Side-chain swaps in a minibinder against an Amphimedon queenslandica death domain protein

The binder covers a largely helical surface of a death domain-containing protein from the sponge Amphimedon queenslandica, where aromatic and aliphatic side chains lie among several aspartates. The binder, a 76-residue miniprotein, meets this surface with its first and third helices. All structures and binding effects described here come from computation, not experiment.

Target sequence: MAAITTKSQKLDIKDLCEILDLLKRHGYSGTSYYDLGLYLGLFPGTLDVIKDNNKGDVSSGLRECLKAWLQQSDDAKSVGLPSYYSLIQALRKMGENAVADGIDRQ

Starting binder: NLAEEFRDILIQLYKELRKGRLNAREFEEKAEELAKEFKEEAKDDEDAQEFFDNRFKWAKYYAEYFEKKQKKKKKQ

Predicted starting complex, target first:
């Protein structure tokens, strides 16, 4: 069966590589991943640890942030299940409208 | 929905705390008021009320942690 993924379908850790590829493909630098994590529902404490553990490595920090989100750390599902819809809304909230538009049009 | 609105406002409070525009006490007062306001709006939804209480609890812990972290940096 062809995989038809609606933007509301739940994402999990198996989708991490595709998510990262889409973000990169649509021009997301990752430098603002802390704010992205906040809008995805992660606690600042979790994000402080990720930032401290990945100093100077934006790629690794972004990857760990999305991984925590997909694993539903900090009970992030209460703000919304992991989905492309949630990702797109978070990107728009933080002003990454071009990235959000690119992913939304896929 | 109420959880997304609460998140967005609380994020702005976190940013003000992290920028030094609010101290921990001011942040905790504003976060507590926010939680009370949203709990009243969601008075028939016990899950939502627990969510707002829990998010305020973690916000308070973070503010105290952040304040200690900033004091430690100034002494170095």
């Amino acid at each position: 069966m062809a995989a038809i993924t609606t933007k509301s379908q739940k994402l999990d850790i198996k989708d991490l590589c595709e998510i990262l590829d889409l973000l990169k493909r649509h021009g997301y630098s990752g430098t603002s991943y802390y704010d992205l994590g906040l809008y995805l529902g992660l606690f600042p404490g979790t994000l402080d640890v990720i930032k401290d553990n990945n100093k100077g490595d934006v790629s690794s920090g972004l990857r760990e942030c999305l991984k925590a989100w997909l694993q539903q750390s900090d009970d992030a599902k209460s703000v919304g299940l992991p989905s492309y819809y949630s990702l797109i809304q978070a990107l728009r909230k933080m002003g990454e409208n071009a990235v959000a538009d690119g992913i939304d049009r896929q | 929905n109420l959880a997304e609105e609460f998140r967005d406002i609380l994020i702005q409070l976190y940013k003000e705390l992290r920028k030094g525009r609010l101290n921990a006490r001011e942040f905790e007062e504003k976060a507590e008021e926010l939680a009370k306001e949203f709990k009243e709006e969601a008075k028939d939804d016990e899950d939502a009320q627990e969510f707002f209480d829990n998010r305020f609890k973690w916000a308070k812990y973070y503010a105290e942690y952040f304040e200690k972290k900033q004091k430690k940096k100034k002494k170095q």

Each mutant is built from, and compared with, the best design so far, called the reference. Residues belong to the binder unless assigned to the target.

1. Two swaps are made in helix 1, arginine 7 to histidine and isoleucine 11 to valine, and the predicted outcome is improved binding. Arg7 hydrogen-bonds to the backbone of target Tyr39, whereas His7 bonds to that of target Leu38 and lies against target Gly41 and Val79. Val11 preserves the contacts with target Leu38 and Tyr39. Compact side chains may suit this nonpolar patch, although neither swap is tested alone. This mutant becomes the reference.

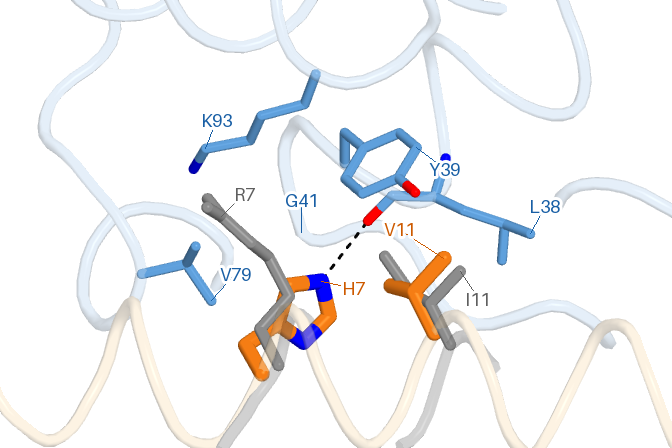
Arginine 7 to histidine and isoleucine 11 to valine near target Leu38, Tyr39, Gly41 and Val79, with old side chains gray, new ones orange and target residues blue. In every panel, a dashed line is a polar contact in that particular model; the description keeps to bonds found in a majority of the models.

2. Following tyrosine 14 to phenylalanine and lysine 15 to methionine, both in helix 1, the binder is predicted to bind more weakly. Phe14 still meets target Pro44. Met15 trades a salt bridge with target Asp35 for packing against that residue and target Tyr39. Either the lost hydroxyl or the methionine could be responsible, and the reference stands.

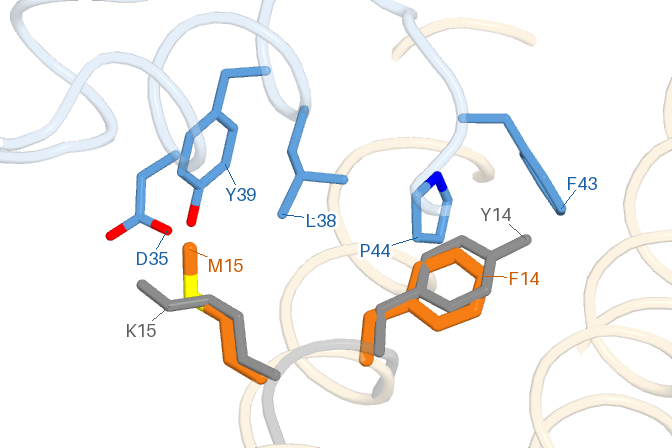
Tyrosine 14 to phenylalanine and lysine 15 to methionine, with target Asp35, Tyr39 and Pro44.

3. Valine 11 to alanine, with glutamine 12 to asparagine, seems to diminish predicted affinity. Ala11 still touches target Leu38 and Tyr39, and Asn12 retains the hydrogen bond to the latter. The contacts offer no clear explanation, though alanine may bury too little nonpolar surface. Both swaps are dropped.

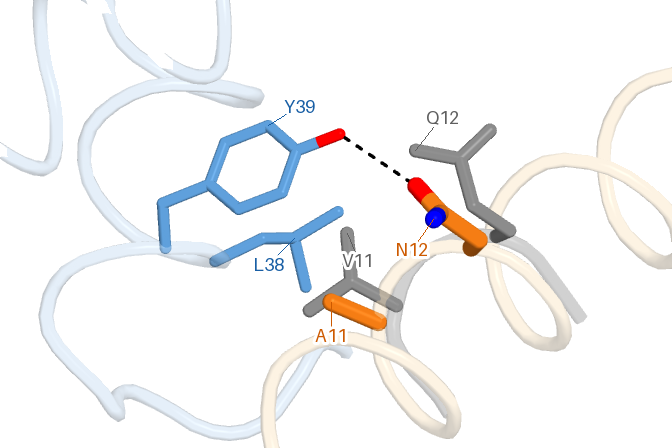
Valine 11 to alanine and glutamine 12 to asparagine, with target Leu38 and Tyr39.

4. The mutant combining lysine 15 to methionine and arginine 18 to threonine is expected to bind far more weakly than the reference, which stays. Arg18, in helix 1, forms a salt bridge with target Asp48 and both hydrogen-bonds to and rests against target Tyr34. The short threonine reaches neither. Met15 again gives up the bridge to target Asp35, and Gln12 loses its hydrogen bond, so the losses may compound.

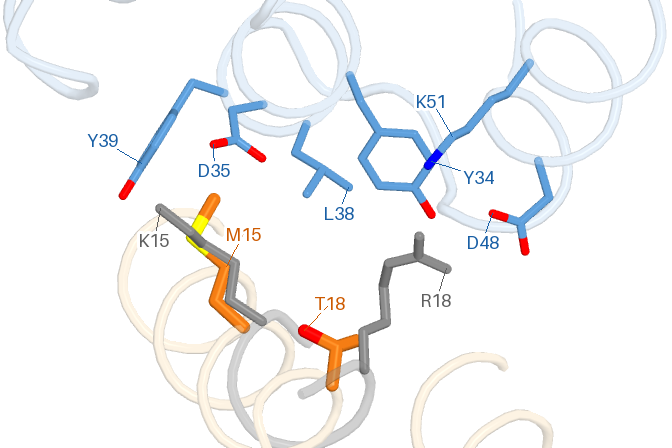
Lysine 15 to methionine and arginine 18 to threonine, with target Tyr34, Asp35 and Asp48.

5. With alanine 3 to isoleucine and tryptophan 58 to lysine, the modelled binder associates more readily than the reference. Ile3, early in helix 1, only grazes target Ser78 and Val79. Lys58, in helix 3, lies against target Phe43 as the tryptophan does. These similar contacts do not explain the gain, though added positive charge may suit an aspartate-rich surface. This mutant is the new reference.

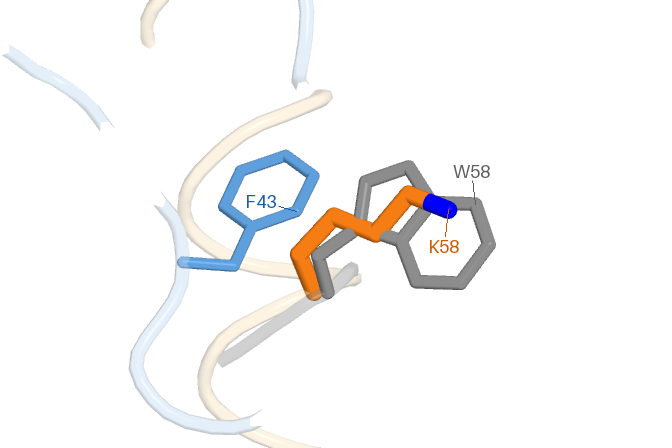
Tryptophan 58 to lysine, with target Phe43.

6. Tyrosine 62 to tryptophan and alanine 63 to glycine, in helix 3, give a worse predicted binder, which is set aside. Tyr62 covers target Pro44 and Gly45 and hydrogen-bonds to target Asp48. Trp62 loses that bond and gains contact with target Phe43. Tyr65 now engages target Asp48, while Arg18 loses its polar links. Position 63 makes no lasting contact, but glycine may destabilize the helix.

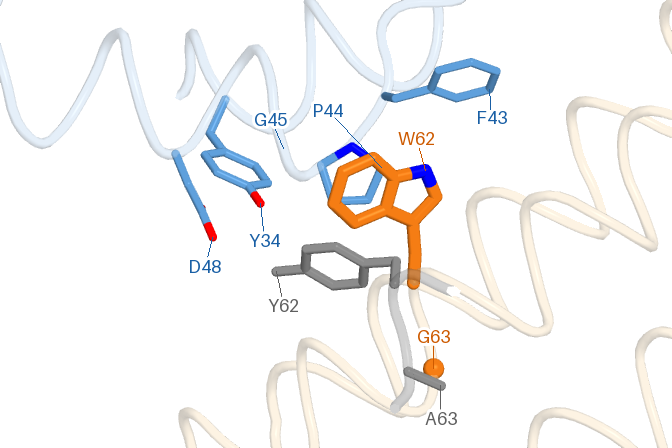
Tyrosine 62 to tryptophan and alanine 63 to glycine, with target Phe43, Pro44, Gly45 and Asp48.

7. The swaps are lysine 15 to isoleucine and arginine 55 to leucine, and the predicted outcome is essentially no change. Ile15 lies against target Asp35 without a salt bridge. Leu55, in helix 3, still touches target Phe43 but cannot make arginine's hydrogen bonds to the backbone of target Gly41, Asp74 and Asp75. New packing between Tyr14 and target Leu38 may compensate. The reference is retained.

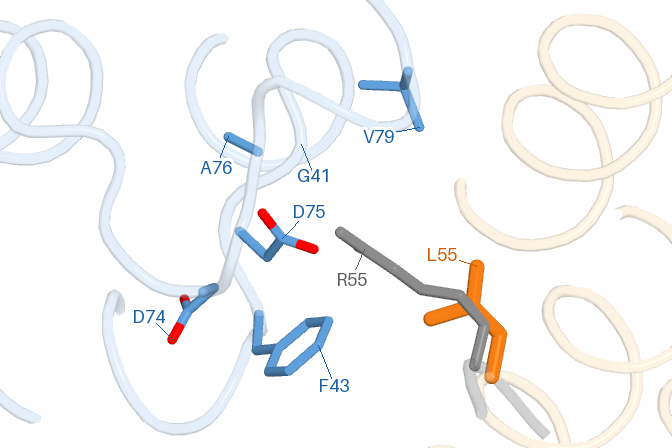
Arginine 55 to leucine, with target Gly41, Phe43, Asp74 and Asp75.

8. Following lysine 15 to isoleucine and lysine 75 to asparagine, the binder is predicted to bind about as strongly as before. Position 75, at the end of helix 3, lies outside the interface. Arg18 leaves target Tyr34 and Asp48 as polar partners and takes over the bridge to target Asp35, which may cushion the loss of Lys15. Neither swap is kept.

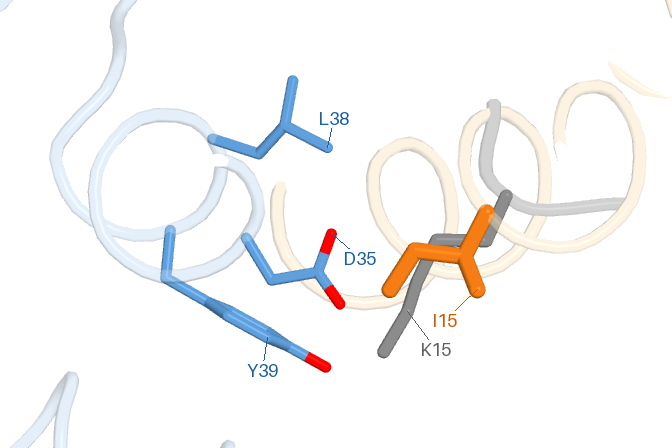
Lysine 15 to isoleucine, with target Asp35, Leu38 and Tyr39.

9. Glutamate 4 to valine, with lysine 15 to isoleucine, seems to leave predicted affinity intact. Val4, in helix 1, gives up a salt bridge with target Lys93, and Arg18 loses its bridge to target Asp48. Asp8 still pairs with target Lys93, which may make Glu4 dispensable. The reference is unchanged.

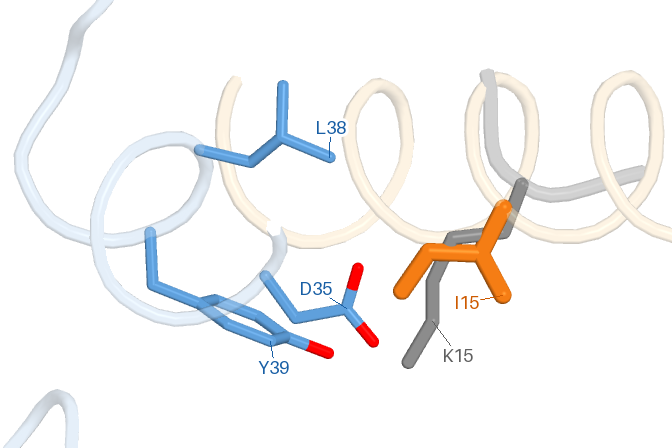
Lysine 15 to isoleucine in the Val4 mutant, with target Asp35, Leu38 and Tyr39.

10. The mutant with lysine 15 to isoleucine and lysine 43 to arginine is expected to bind on par with the reference, and does not replace it. Position 43 is in a loop and does not engage the target. As in mutant 8, Arg18 turns to target Asp35 and Lys69 loses its bridge to target Asp52. These charge pairs appear to rearrange at little net cost.

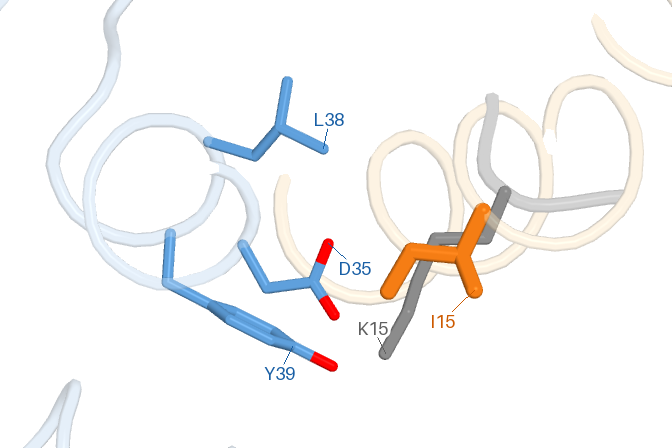
Lysine 15 to isoleucine in the Arg43 mutant, with target Asp35, Leu38 and Tyr39.

11. With isoleucine 3 to proline and phenylalanine 51 to leucine, the modelled binder associates about as readily as the reference, which remains in place. Pro3, like isoleucine, only brushes target Ser78 and Val79. Leu51, in helix 3, keeps contact with target Ser78 but loses target Val79. This edge of the site seems permissive.

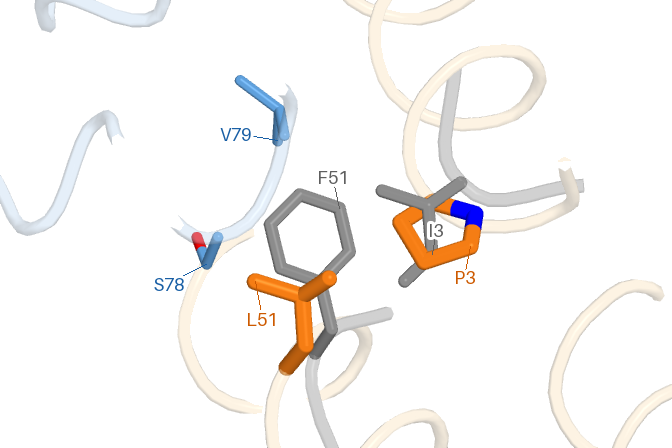
Isoleucine 3 to proline and phenylalanine 51 to leucine, with target Ser78 and Val79.

12. Histidine 7 to threonine and arginine 55 to tyrosine give a far worse predicted binder. Thr7 retains target Val79 but loses the bond to target Leu38 and the contact with target Tyr39. Tyr55 keeps only target Phe43. Both helices thus lose hydrogen bonds to the target backbone, which may be harder to absorb than the loss in mutant 7. The swaps are discarded.

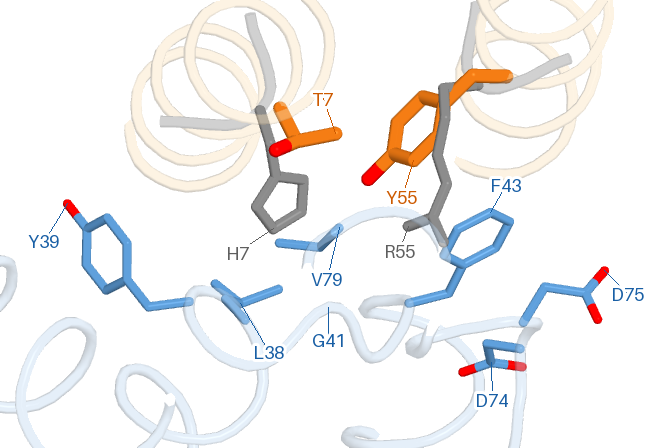
Histidine 7 to threonine and arginine 55 to tyrosine, with target Leu38, Tyr39, Gly41, Phe43, Asp74 and Asp75.

13. The swaps are valine 11 to phenylalanine and arginine 55 to lysine, and the predicted outcome is a large decline. The complex cannot be modelled reliably, so the new contacts are unknown. Phenylalanine may be too bulky beside target Leu38 and Tyr39, and lysine lacks arginine's branched array of hydrogen-bond donors. The reference holds.

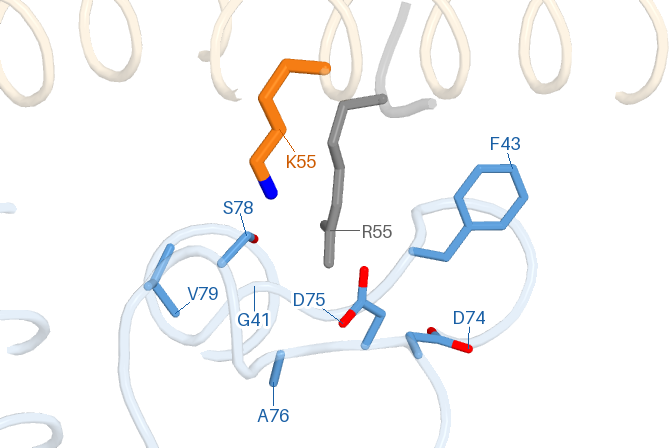
Arginine 55 to lysine, with target Gly41, Phe43, Asp74 and Asp75.

14. Following glutamine 12 to methionine and phenylalanine 51 to threonine, predicted binding is about as strong as before. Met12 cannot replace the hydrogen bond to target Tyr39, and Thr51 makes only slight contact with target Ser78, while Ile3 settles against target Val79. Neither original side chain appears essential, but the mutant is not adopted.

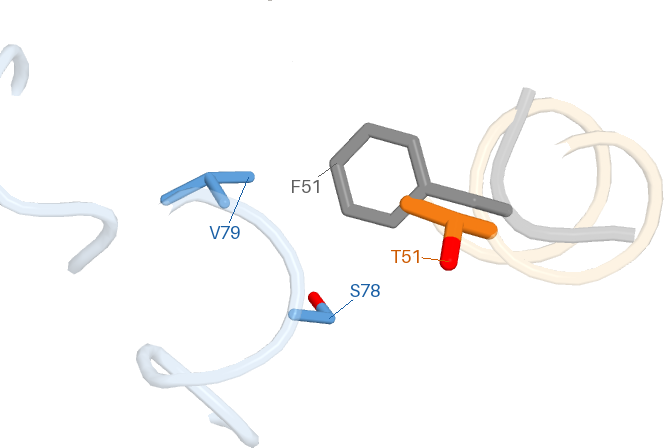
Phenylalanine 51 to threonine, with target Ser78 and Val79.

15. Tyrosine 14 to phenylalanine, with arginine 18 to methionine, seems to lower predicted affinity. Phe14 touches target Phe43 as well as Pro44. Met18 still lies against target Tyr34 but forms neither the hydrogen bond to it nor the bridge to target Asp48. Lost polar groups at either position could account for the decline, and the reference stays.

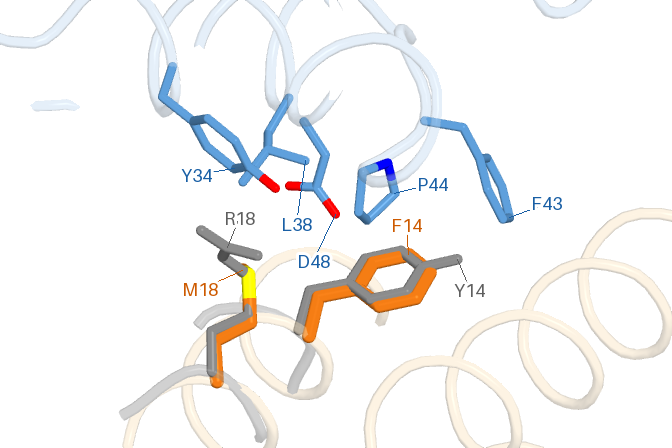
Tyrosine 14 to phenylalanine and arginine 18 to methionine, with target Tyr34, Phe43, Pro44 and Asp48.

16. The mutant with glutamine 12 to alanine and tyrosine 62 to tryptophan is expected to bind on par with the reference. Ala12 no longer reaches the target. Trp62 rests on target Pro44 and this time hydrogen-bonds to target Asp48, although Arg18 loses its bridge there. Tryptophan thus appears tolerable, suggesting that glycine contributes to the decline in mutant 6. Neither swap is carried forward.

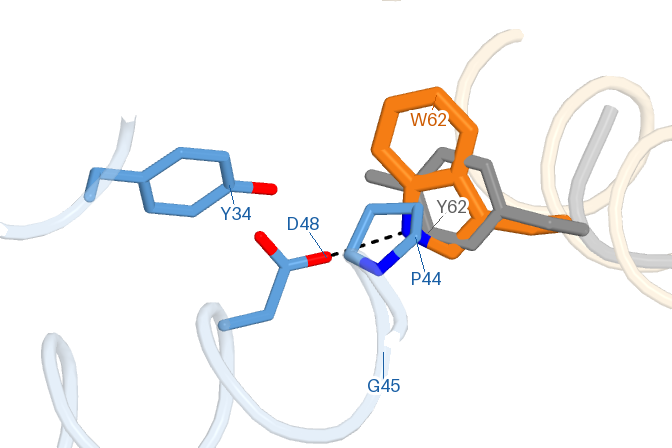
Tyrosine 62 to tryptophan, with target Pro44, Gly45 and Asp48.

17. With glutamine 12 to alanine and arginine 55 to leucine, the modelled binder associates less readily than the reference. Both positions lose contact with the target, including Leu55 with target Phe43. Each swap is tolerated in another pairing, so the decline may reflect combined losses without the extra Tyr14 packing seen in mutants 7 and 16. The reference is kept.

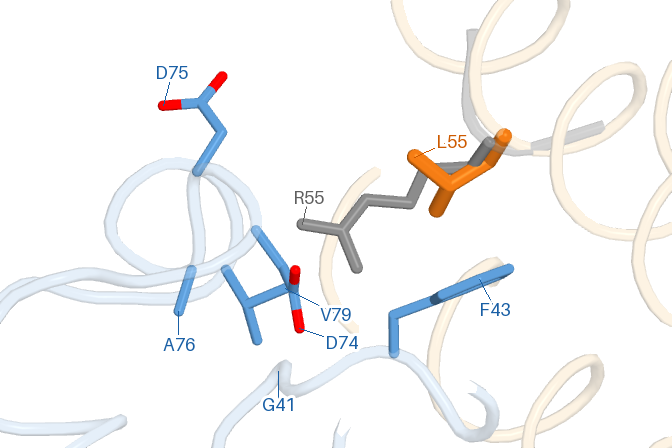
Arginine 55 to leucine in the Ala12 mutant, with target Gly41, Phe43, Asp74 and Asp75.

The best design is mutant 5, which carries Ile3, His7, Val11 and Lys58. It is predicted to bind far better than the starting binder, with a confidently modelled interface.

Final binder: NLIEEFHDILVQLYKELRKGRLNAREFEEKAEELAKEFKEEAKDDEDAQEFFDNRFKKAKYYAEYFEKKQKKKKKQ

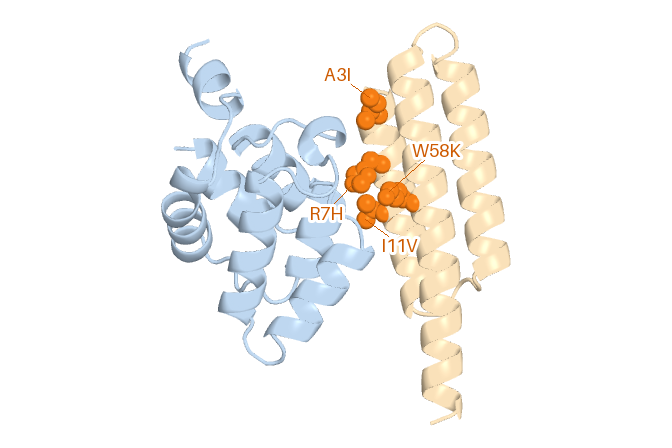
The whole final complex, with the target pale blue, the binder pale orange and side chains that differ from the start as orange spheres.

Because every mutant carries two swaps, preferences at single positions remain inferences. In helix 1, the predictions favor histidine at position 7, bonded to the target backbone, and a modest branched side chain at position 11 against target Leu38 and Tyr39. They also favor keeping Tyr14 beside target Pro44 and Arg18 within reach of target Tyr34 and the nearby aspartates. In helix 3, they favor arginine at position 55 for the backbone of the target's loops, lysine at 58 against target Phe43, and an aromatic hydrogen-bond donor at 62 for target Pro44 and Asp48.

Positions 3, 4, 12 and 51 appear more forgiving, and position 15 accepts isoleucine, although both Met15 mutants fare worse. The predictions argue against alanine or phenylalanine at 11, uncharged residues at 18, glycine at 63, and removing backbone hydrogen bonds from positions 7 and 55 together.